Nanobody substitutions against a DUF4176 domain-containing protein

The target was a DUF4176 domain-containing protein from Bacillota.

Target sequence: MDKYLPIGSVVLLKNGTKRVMIYGRKQIHIETGKEWDYLACLYPEGNINEEFMYLFNHDQIDKVYYLGYRDDEEVKFVEENLK

Starting nanobody, numbered sequentially along the chain: QVQLQESGGGLVQPGSSLRLSCAASGFTDGFHEMHWVRQAPGKGPEWVSIIDPNSSFINYATSVKGRFSISRDNPSKTLYLQMNSLRPEDSAVYYCARDYYGEGVAGFRATGFEYRGQGTQVTVSS

Backbone model:
């Protein structure tokens, strides 16, 4: 499974029991300066508020339940901005 | 379950050094990003420093950069904070913290830190 998954992808993290939906990629956590591969909200709840925003890297993903929408625009965005 | 115990604080004069330790136990799923967070009386928590599991990423709050140094020893499961050139504004209770695993997600919660220890008091006064 290649980095980066499209936004809208639903995944489960290693050692997790709650699924999340990816809505950000290549994100810097402002307070610590650490870059993370993904930003996600709870699935199925969505973006409830800022207390339920989660950061993780590609190698922490255990299972992909749904692969987000991918077309030529998304592929181009990934190649030009994320890779 | 993960348990954290901070030590090494004390009462010191400005310009002094202290080395804080955090003994961790209960790791069952490998190592995690570790943080130091401090809280002065009447103030909210302030993030101080981060170190990732293999020590390849390290960063500091601007207020302590150049004076504090974070390190870890994974075999002994111990996190350290070397504090040099201490100032009165560094006075606080210092906590070590790991990434938050709220709601069963097992990811880093972007806001807030969960600290499990009682902390260690650092007081810098003339």
């Amino acid at each position: 499974m290649d980095k980066y998954l499209p936004i809208g992808s639903v995944v489960l993290l290693k050692n997790g029991t709650k699924r999340v939906m990816i809505y950000g990629r290549k994100q810097i956590h402002i307070e610590t300066g650490k870059e993370w591969d993904y930003l996600a909200c709870l699935y199925p709840e969505g973006n409830i508020n800022e207390e339920f925003m989660y950061l993780f890297n590609h190698d922490q993903i255990d299972k992909v339940y749904y692969l987000g929408y991918r077309d030529d625009e998304e592929v181009k965005f990934v190649e030009e901005n994320l890779k | 379950q993960v348990q954290l115990q901070e030590s090494g604080g004390g009462l010191v004069q400005p310009g002094s050094s202290l080395r804080l330790s955090c003994a961790a136990s209960g790791f069952t799923d490998g190592f995690h990003e570790m943080h130091w967070v401090r809280q002065a009386p009447g103030k909210g928590p302030e993030w101080v420093s981060i170190i990732d599991p293999n020590s390849s990423f390290i960063n500091y709050a601007t207020s302590v950069k150049g004076r504090f140094s974070i390190s870890r020893d994974n075999p002994s499961k111990t996190l350290y904070l070397q504090m040099n050139s201490l100032r009165p504004e560094d006075s606080a209770v210092y906590y070590c913290a790991r990434d938050y695993y709220g709601e069963g997600v097992a990811g880093f919660r972007a806001t807030g830190f969960e600290y499990r220890g009682q902390g260690t008091q650092v007081t810098v006064s003339s």

All structures and binding effects described here were predicted by computation, and none was measured experimentally.

1. E103D shortened a glutamate in the nanobody's CDR3 that rested against target Phe52. Predicted affinity was essentially unchanged, and the starting design remained the parent. Asp103 instead lay against target Tyr54 and hydrogen-bonded to it, while nanobody Asp52 gained a salt bridge to target Lys34. The gains and the loss apparently balanced.

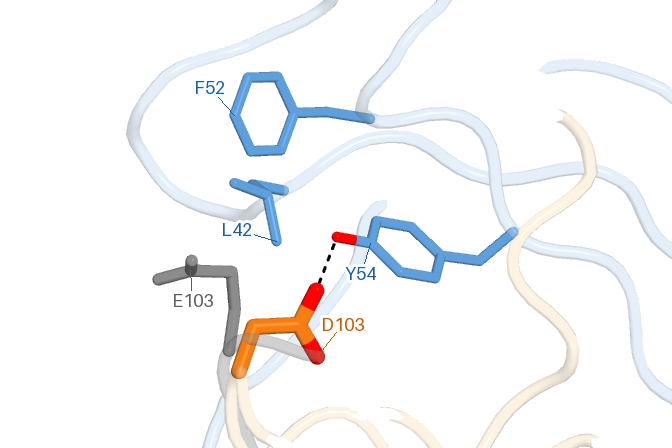
E103D with target Leu42, Phe52 and Tyr54, showing the old side chain in gray, the new one in orange and the target residues in blue. Dashes in these pictures mark polar contacts in a single prediction; the text counts only contacts that most of the models share.

2. R109P replaced a CDR3 arginine that contacted target Tyr54 and held target Glu51 through a salt bridge and a hydrogen bond to its backbone. Predicted affinity fell sharply, and the substitution was dropped. The variant could not be placed reliably on the target. Proline offers neither the charge nor the hydrogen-bond donors of arginine, and may also have distorted the loop.

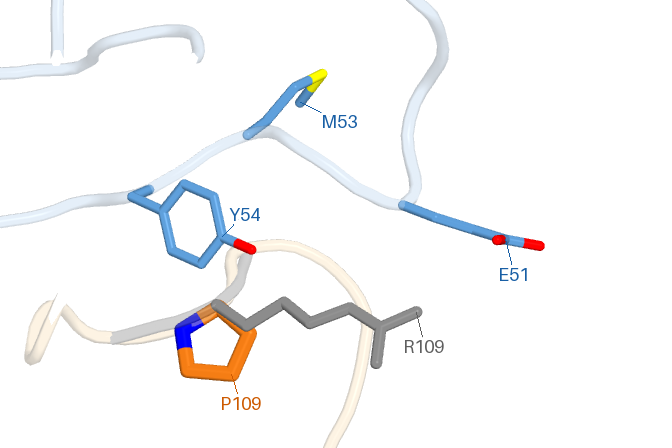
R109P with target Glu51, Met53 and Tyr54.

3. Y100R changed a CDR3 tyrosine that had no consistent contact with the target. The modelled interaction became much stronger, and this variant became the parent. Arg100 formed a salt bridge with target Glu51. Pairing with this acidic loop residue probably outweighed the packing that nanobody Phe108 lost against target His29, Trp36 and Leu55.

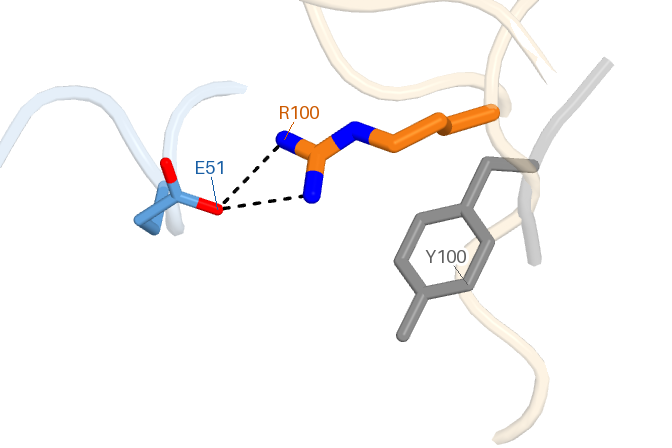
Y100R with target Glu51.

4. G104Y added an aromatic side chain to a CDR3 glycine whose backbone hydrogen-bonded to target Thr17 and Lys18. The predicted effect was negative, so glycine stayed. Tyr104 kept the bonds between the backbones but lost an additional one to Thr17, suggesting that glycine allowed a better fit against this target loop.

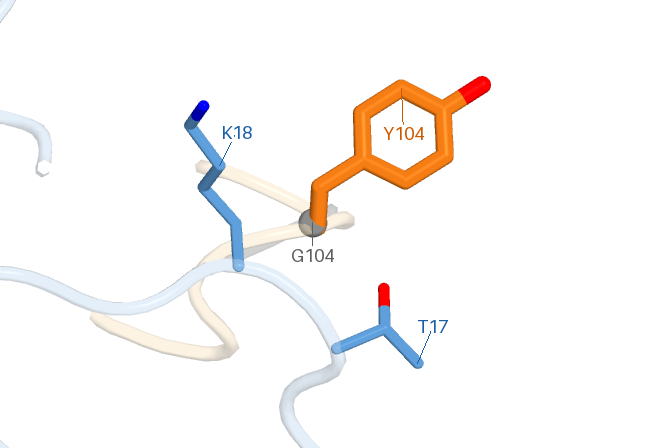
G104Y beside target Thr17 and Lys18.

5. F57D put an acid in place of the CDR2 phenylalanine lying across target Gly33 and Lys34. The modelled interface deteriorated severely, and the parent was kept. No dependable binding geometry emerged. A flat ring probably covered this stretch of strand in a way that a small carboxylate could not, even with a lysine nearby.

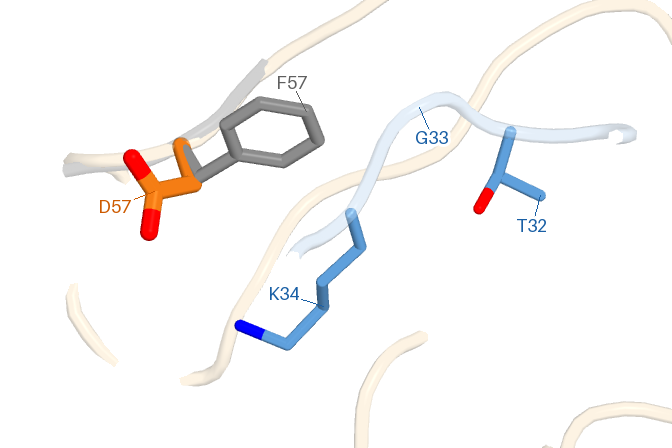
F57D laid onto the parent's pose, with target Thr32, Gly33 and Lys34.

6. F113V reduced a CDR3 phenylalanine that leaned on target Glu31 in the parent. The substitution was computed to be unfavorable and was not retained. Val113 made no persistent contact, presumably because it was too short to reach the target loop.

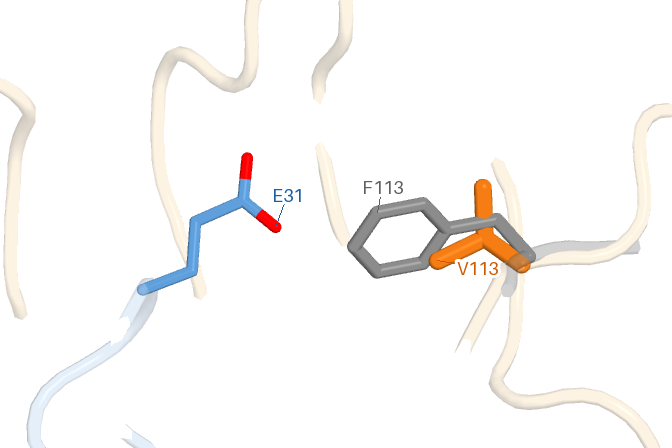
F113V with target Glu31.

7. E33A truncated the CDR1 glutamate that sat against target Lys34 and Trp36 and formed a salt bridge with the lysine. Predicted affinity fell steeply, leaving the parent in place. Ala33 no longer engaged the target, although nanobody Phe108 regained contact with Trp36. Loss of the charge pair was the likeliest cause.

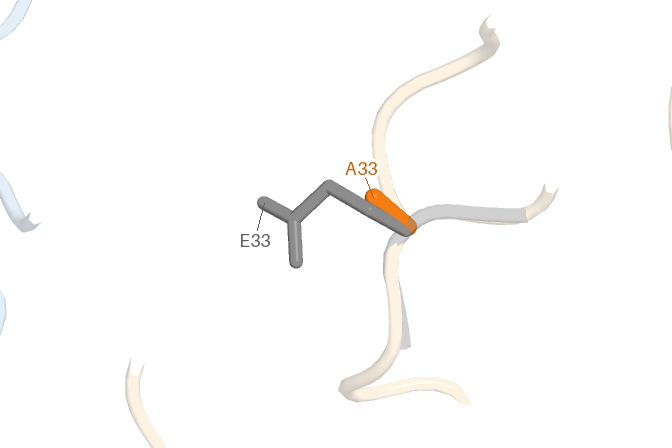
E33A with the parent laid onto the new pose and no target residue close enough to draw.

8. R100F+G104R altered both the arginine paired with target Glu51 and the glycine bonded to target Thr17 and Lys18. The modelled interaction became far weaker, and neither substitution was kept. Phe100 found no stable partner. Arg104 preserved the bonds between the backbones and lay against Lys18, but lost the additional bond to Thr17. The missing salt bridge and a positive charge beside the lysine could both have hurt, but their effects were not separable.

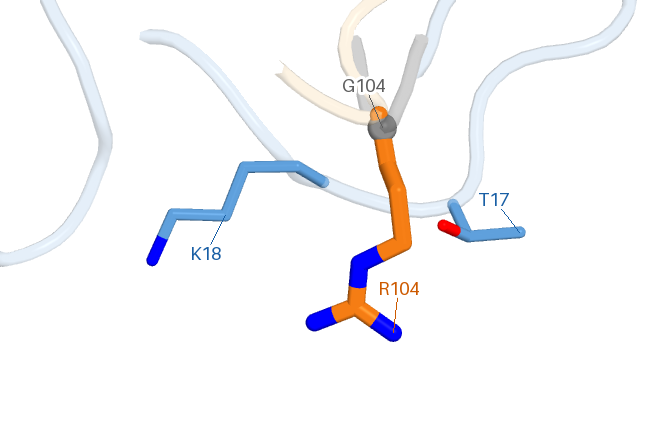
G104R with target Thr17 and Lys18.

9. H35T exchanged a CDR1 histidine that only grazed target Thr32. The predicted effect was strongly negative, and histidine was retained. The variant's position on the target was uncertain. So slight a contact did not explain the loss, though His35 may have supported the neighboring binding loops.

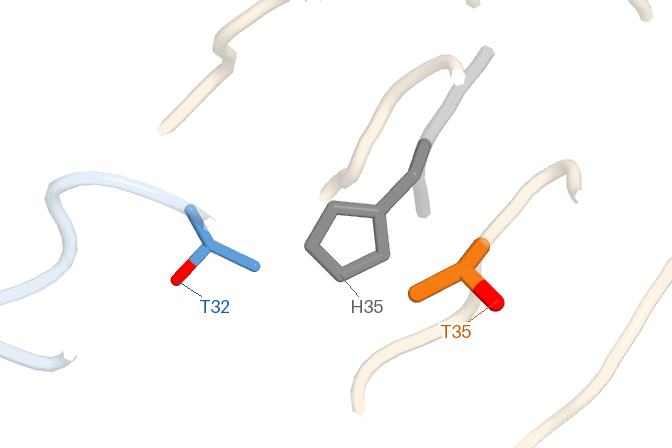
H35T near target Thr32.

10. V105F enlarged the CDR3 valine nestled among target Lys18, Val20 and Tyr54. This was computed to be highly unfavorable, and the parent stood. No trustworthy model of the complex resulted. The space that accommodated a compact, branched side chain was probably too tight for a phenyl ring.

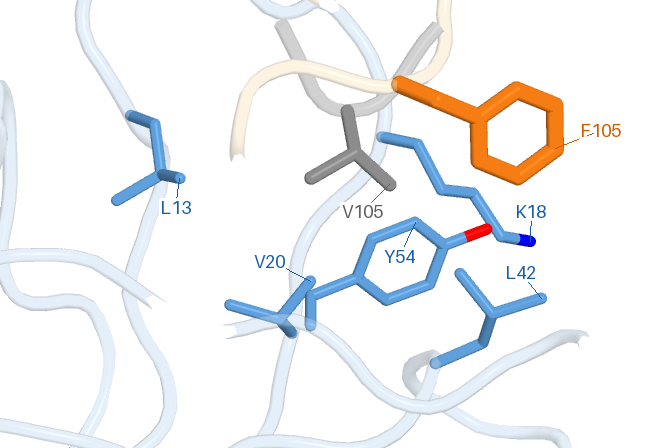
V105F among target Leu13, Lys18, Val20, Leu42 and Tyr54.

11. E33D removed a methylene from the CDR1 glutamate that touched target Trp36 and paired with target Lys34. Predicted affinity rose, and the variant became the parent. Asp33 kept the packing and salt bridge with Lys34 but gave up Trp36, which nanobody Phe108 now contacted. Nanobody Thr111 lost its hydrogen bond to the backbone of target Glu50. Alanine had also restored that Phe108 contact, so the advantage of aspartate probably lay in being shorter while keeping the charge.

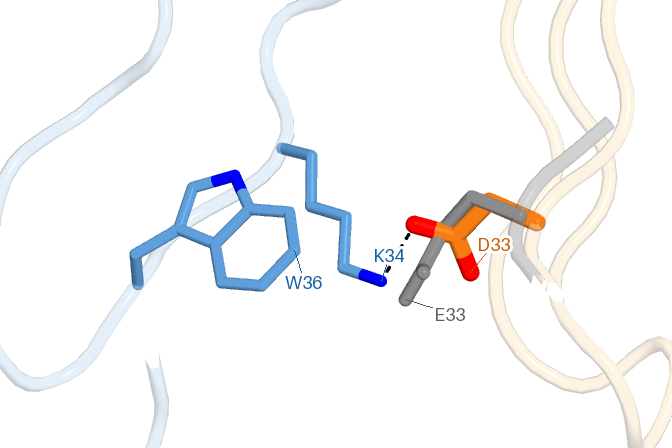
E33D with target Lys34 and Trp36.

12. H35A+G104I changed the histidine brushing target Thr32 together with the glycine bonded to the backbone of target Thr17 and Lys18. The modelled interface deteriorated greatly, and the pair was discarded. The placement was too uncertain to assign contacts. Each position had already responded poorly to a single substitution, so either or both could have been responsible.

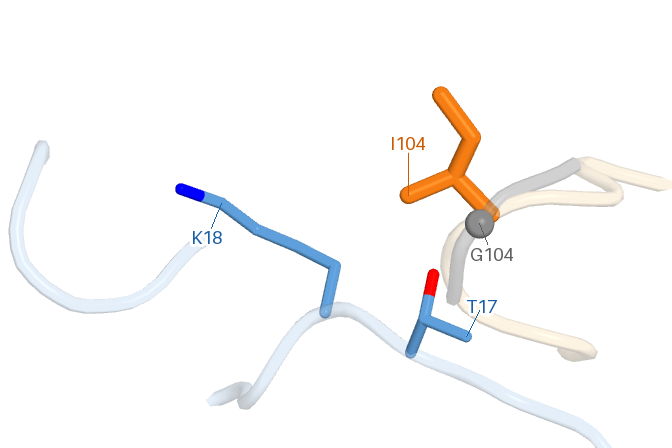
G104I beside target Thr17 and Lys18.

13. D29F+G102D replaced a CDR1 aspartate with no regular target contact and a CDR3 glycine that just reached target Tyr54. The modelled interaction got stronger, and both substitutions passed into the parent. Asp102 packed against Tyr54 and hydrogen-bonded to it, Phe29 remained without a partner, and nanobody Ala106 eased away from target Asn15. A carboxylate suits a tyrosine hydroxyl, which offered a plausible explanation, but neither substitution was tested alone.

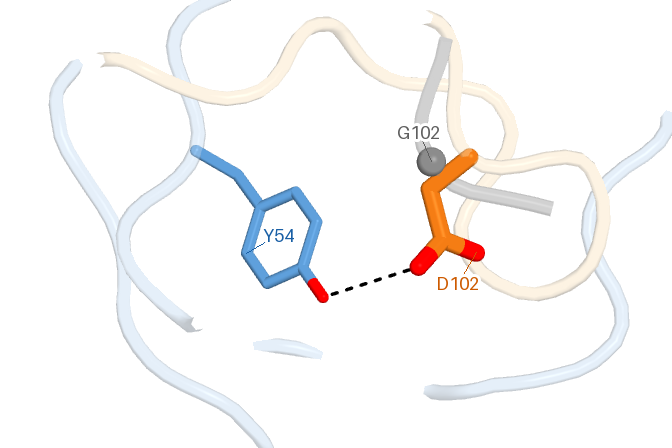
G102D with target Tyr54.

14. A106I+F108L modified two CDR3 residues. Ala106 skimmed target Leu13 through Gly16 and Gln60, while Phe108 rested on target Trp36 and shared a backbone hydrogen bond with target Leu55. Predicted affinity fell a long way, and the parent was unchanged. Ile106 contacted Asn15 and Gly16, Leu108 kept the old contacts and added packing against Leu55, and nanobody Phe113 lost touch with target Thr32. These contacts did not readily explain so large a decline.

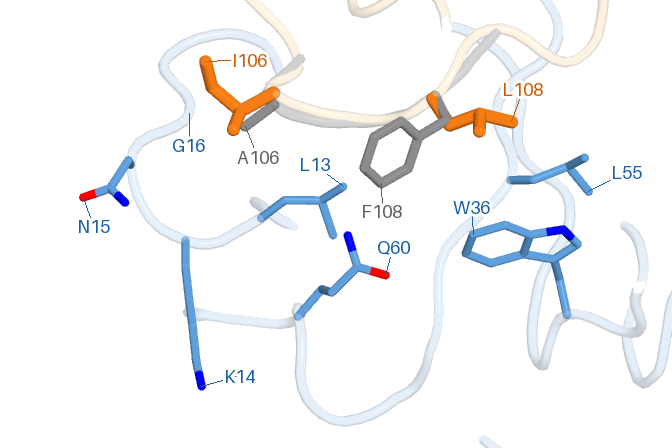
A106I+F108L with nearby target residues including Asn15, Gly16, Trp36 and Leu55.

15. E103Y placed a ring where the CDR3 glutamate by now only brushed target Asn15 and Gly16. The predicted effect was neutral, and glutamate stayed. Tyr103 made the same marginal contacts, and nanobody Phe113 lost its packing against target Thr32. Together with the aspartate variant, this suggested that the side chain at 103 contributed little.

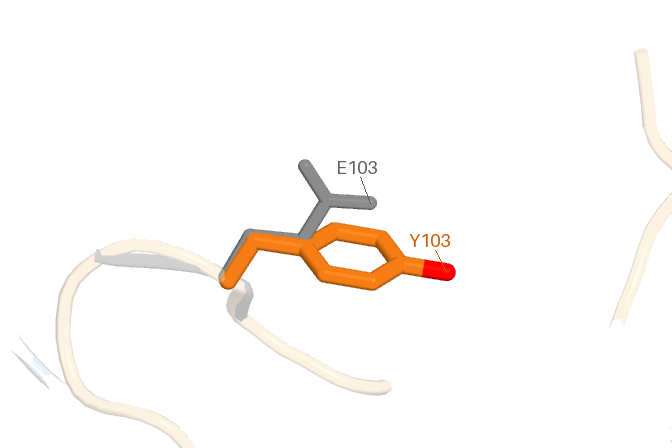
E103Y, with no target residue near enough to be shown.

16. F113Y added a hydroxyl to the CDR3 ring lying against target Glu31 and Thr32. Predicted affinity held about level, and the substitution was not carried forward. Tyr113 stayed against Glu31 and hydrogen-bonded to it but gave up Thr32. Given the result with valine, the reach of the ring seemed to matter more than the hydroxyl.

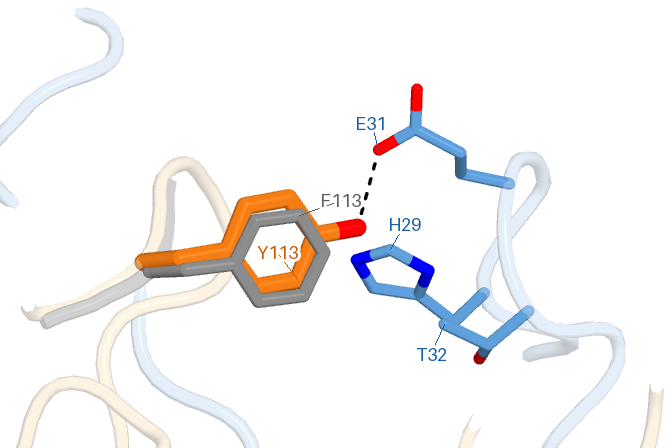
F113Y with target His29, Glu31 and Thr32.

The best design was the parent from step 13, carrying D29F+E33D+Y100R+G102D. Its predicted affinity was far above that of the start, and its interface was modelled with confidence.

Final sequence: QVQLQESGGGLVQPGSSLRLSCAASGFTFGFHDMHWVRQAPGKGPEWVSIIDPNSSFINYATSVKGRFSISRDNPSKTLYLQMNSLRPEDSAVYYCARDRYDEGVAGFRATGFEYRGQGTQVTVSS

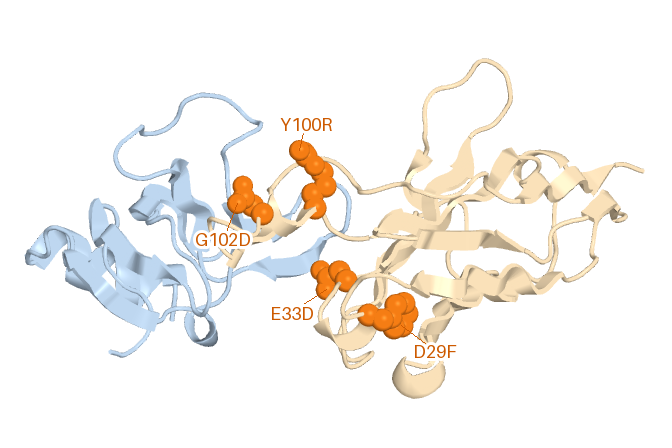
The final complex, with the target in pale blue, the nanobody in pale orange and the side chains that differ from the start as orange spheres.

Overall, the predictions favored a binder that matched two target charges, with arginine at 100 for Glu51 and an acid at 33, preferably aspartate, for Lys34. The target segment from Glu31 to Lys34 was covered by nanobody Phe57 and an aromatic residue at 113, alongside Trp47, Ile50 and Asn59, which were never varied. CDR3 hydrogen-bonded to the target backbone through the main chain of Gly104, Phe108 and Ala110. It also surrounded target Tyr54 with the compact Val105, Arg109 and Asp102, the last favored in combination with Phe29.

The predictions argued against bulky residues at 104 or 105, proline at 109, aspartate at 57, valine at 113, removing the charge at 33, and combining Ile106 with Leu108. They also favored keeping nanobody His35 despite its minimal contact, whereas position 103 accepted either acid or a tyrosine with little computed effect.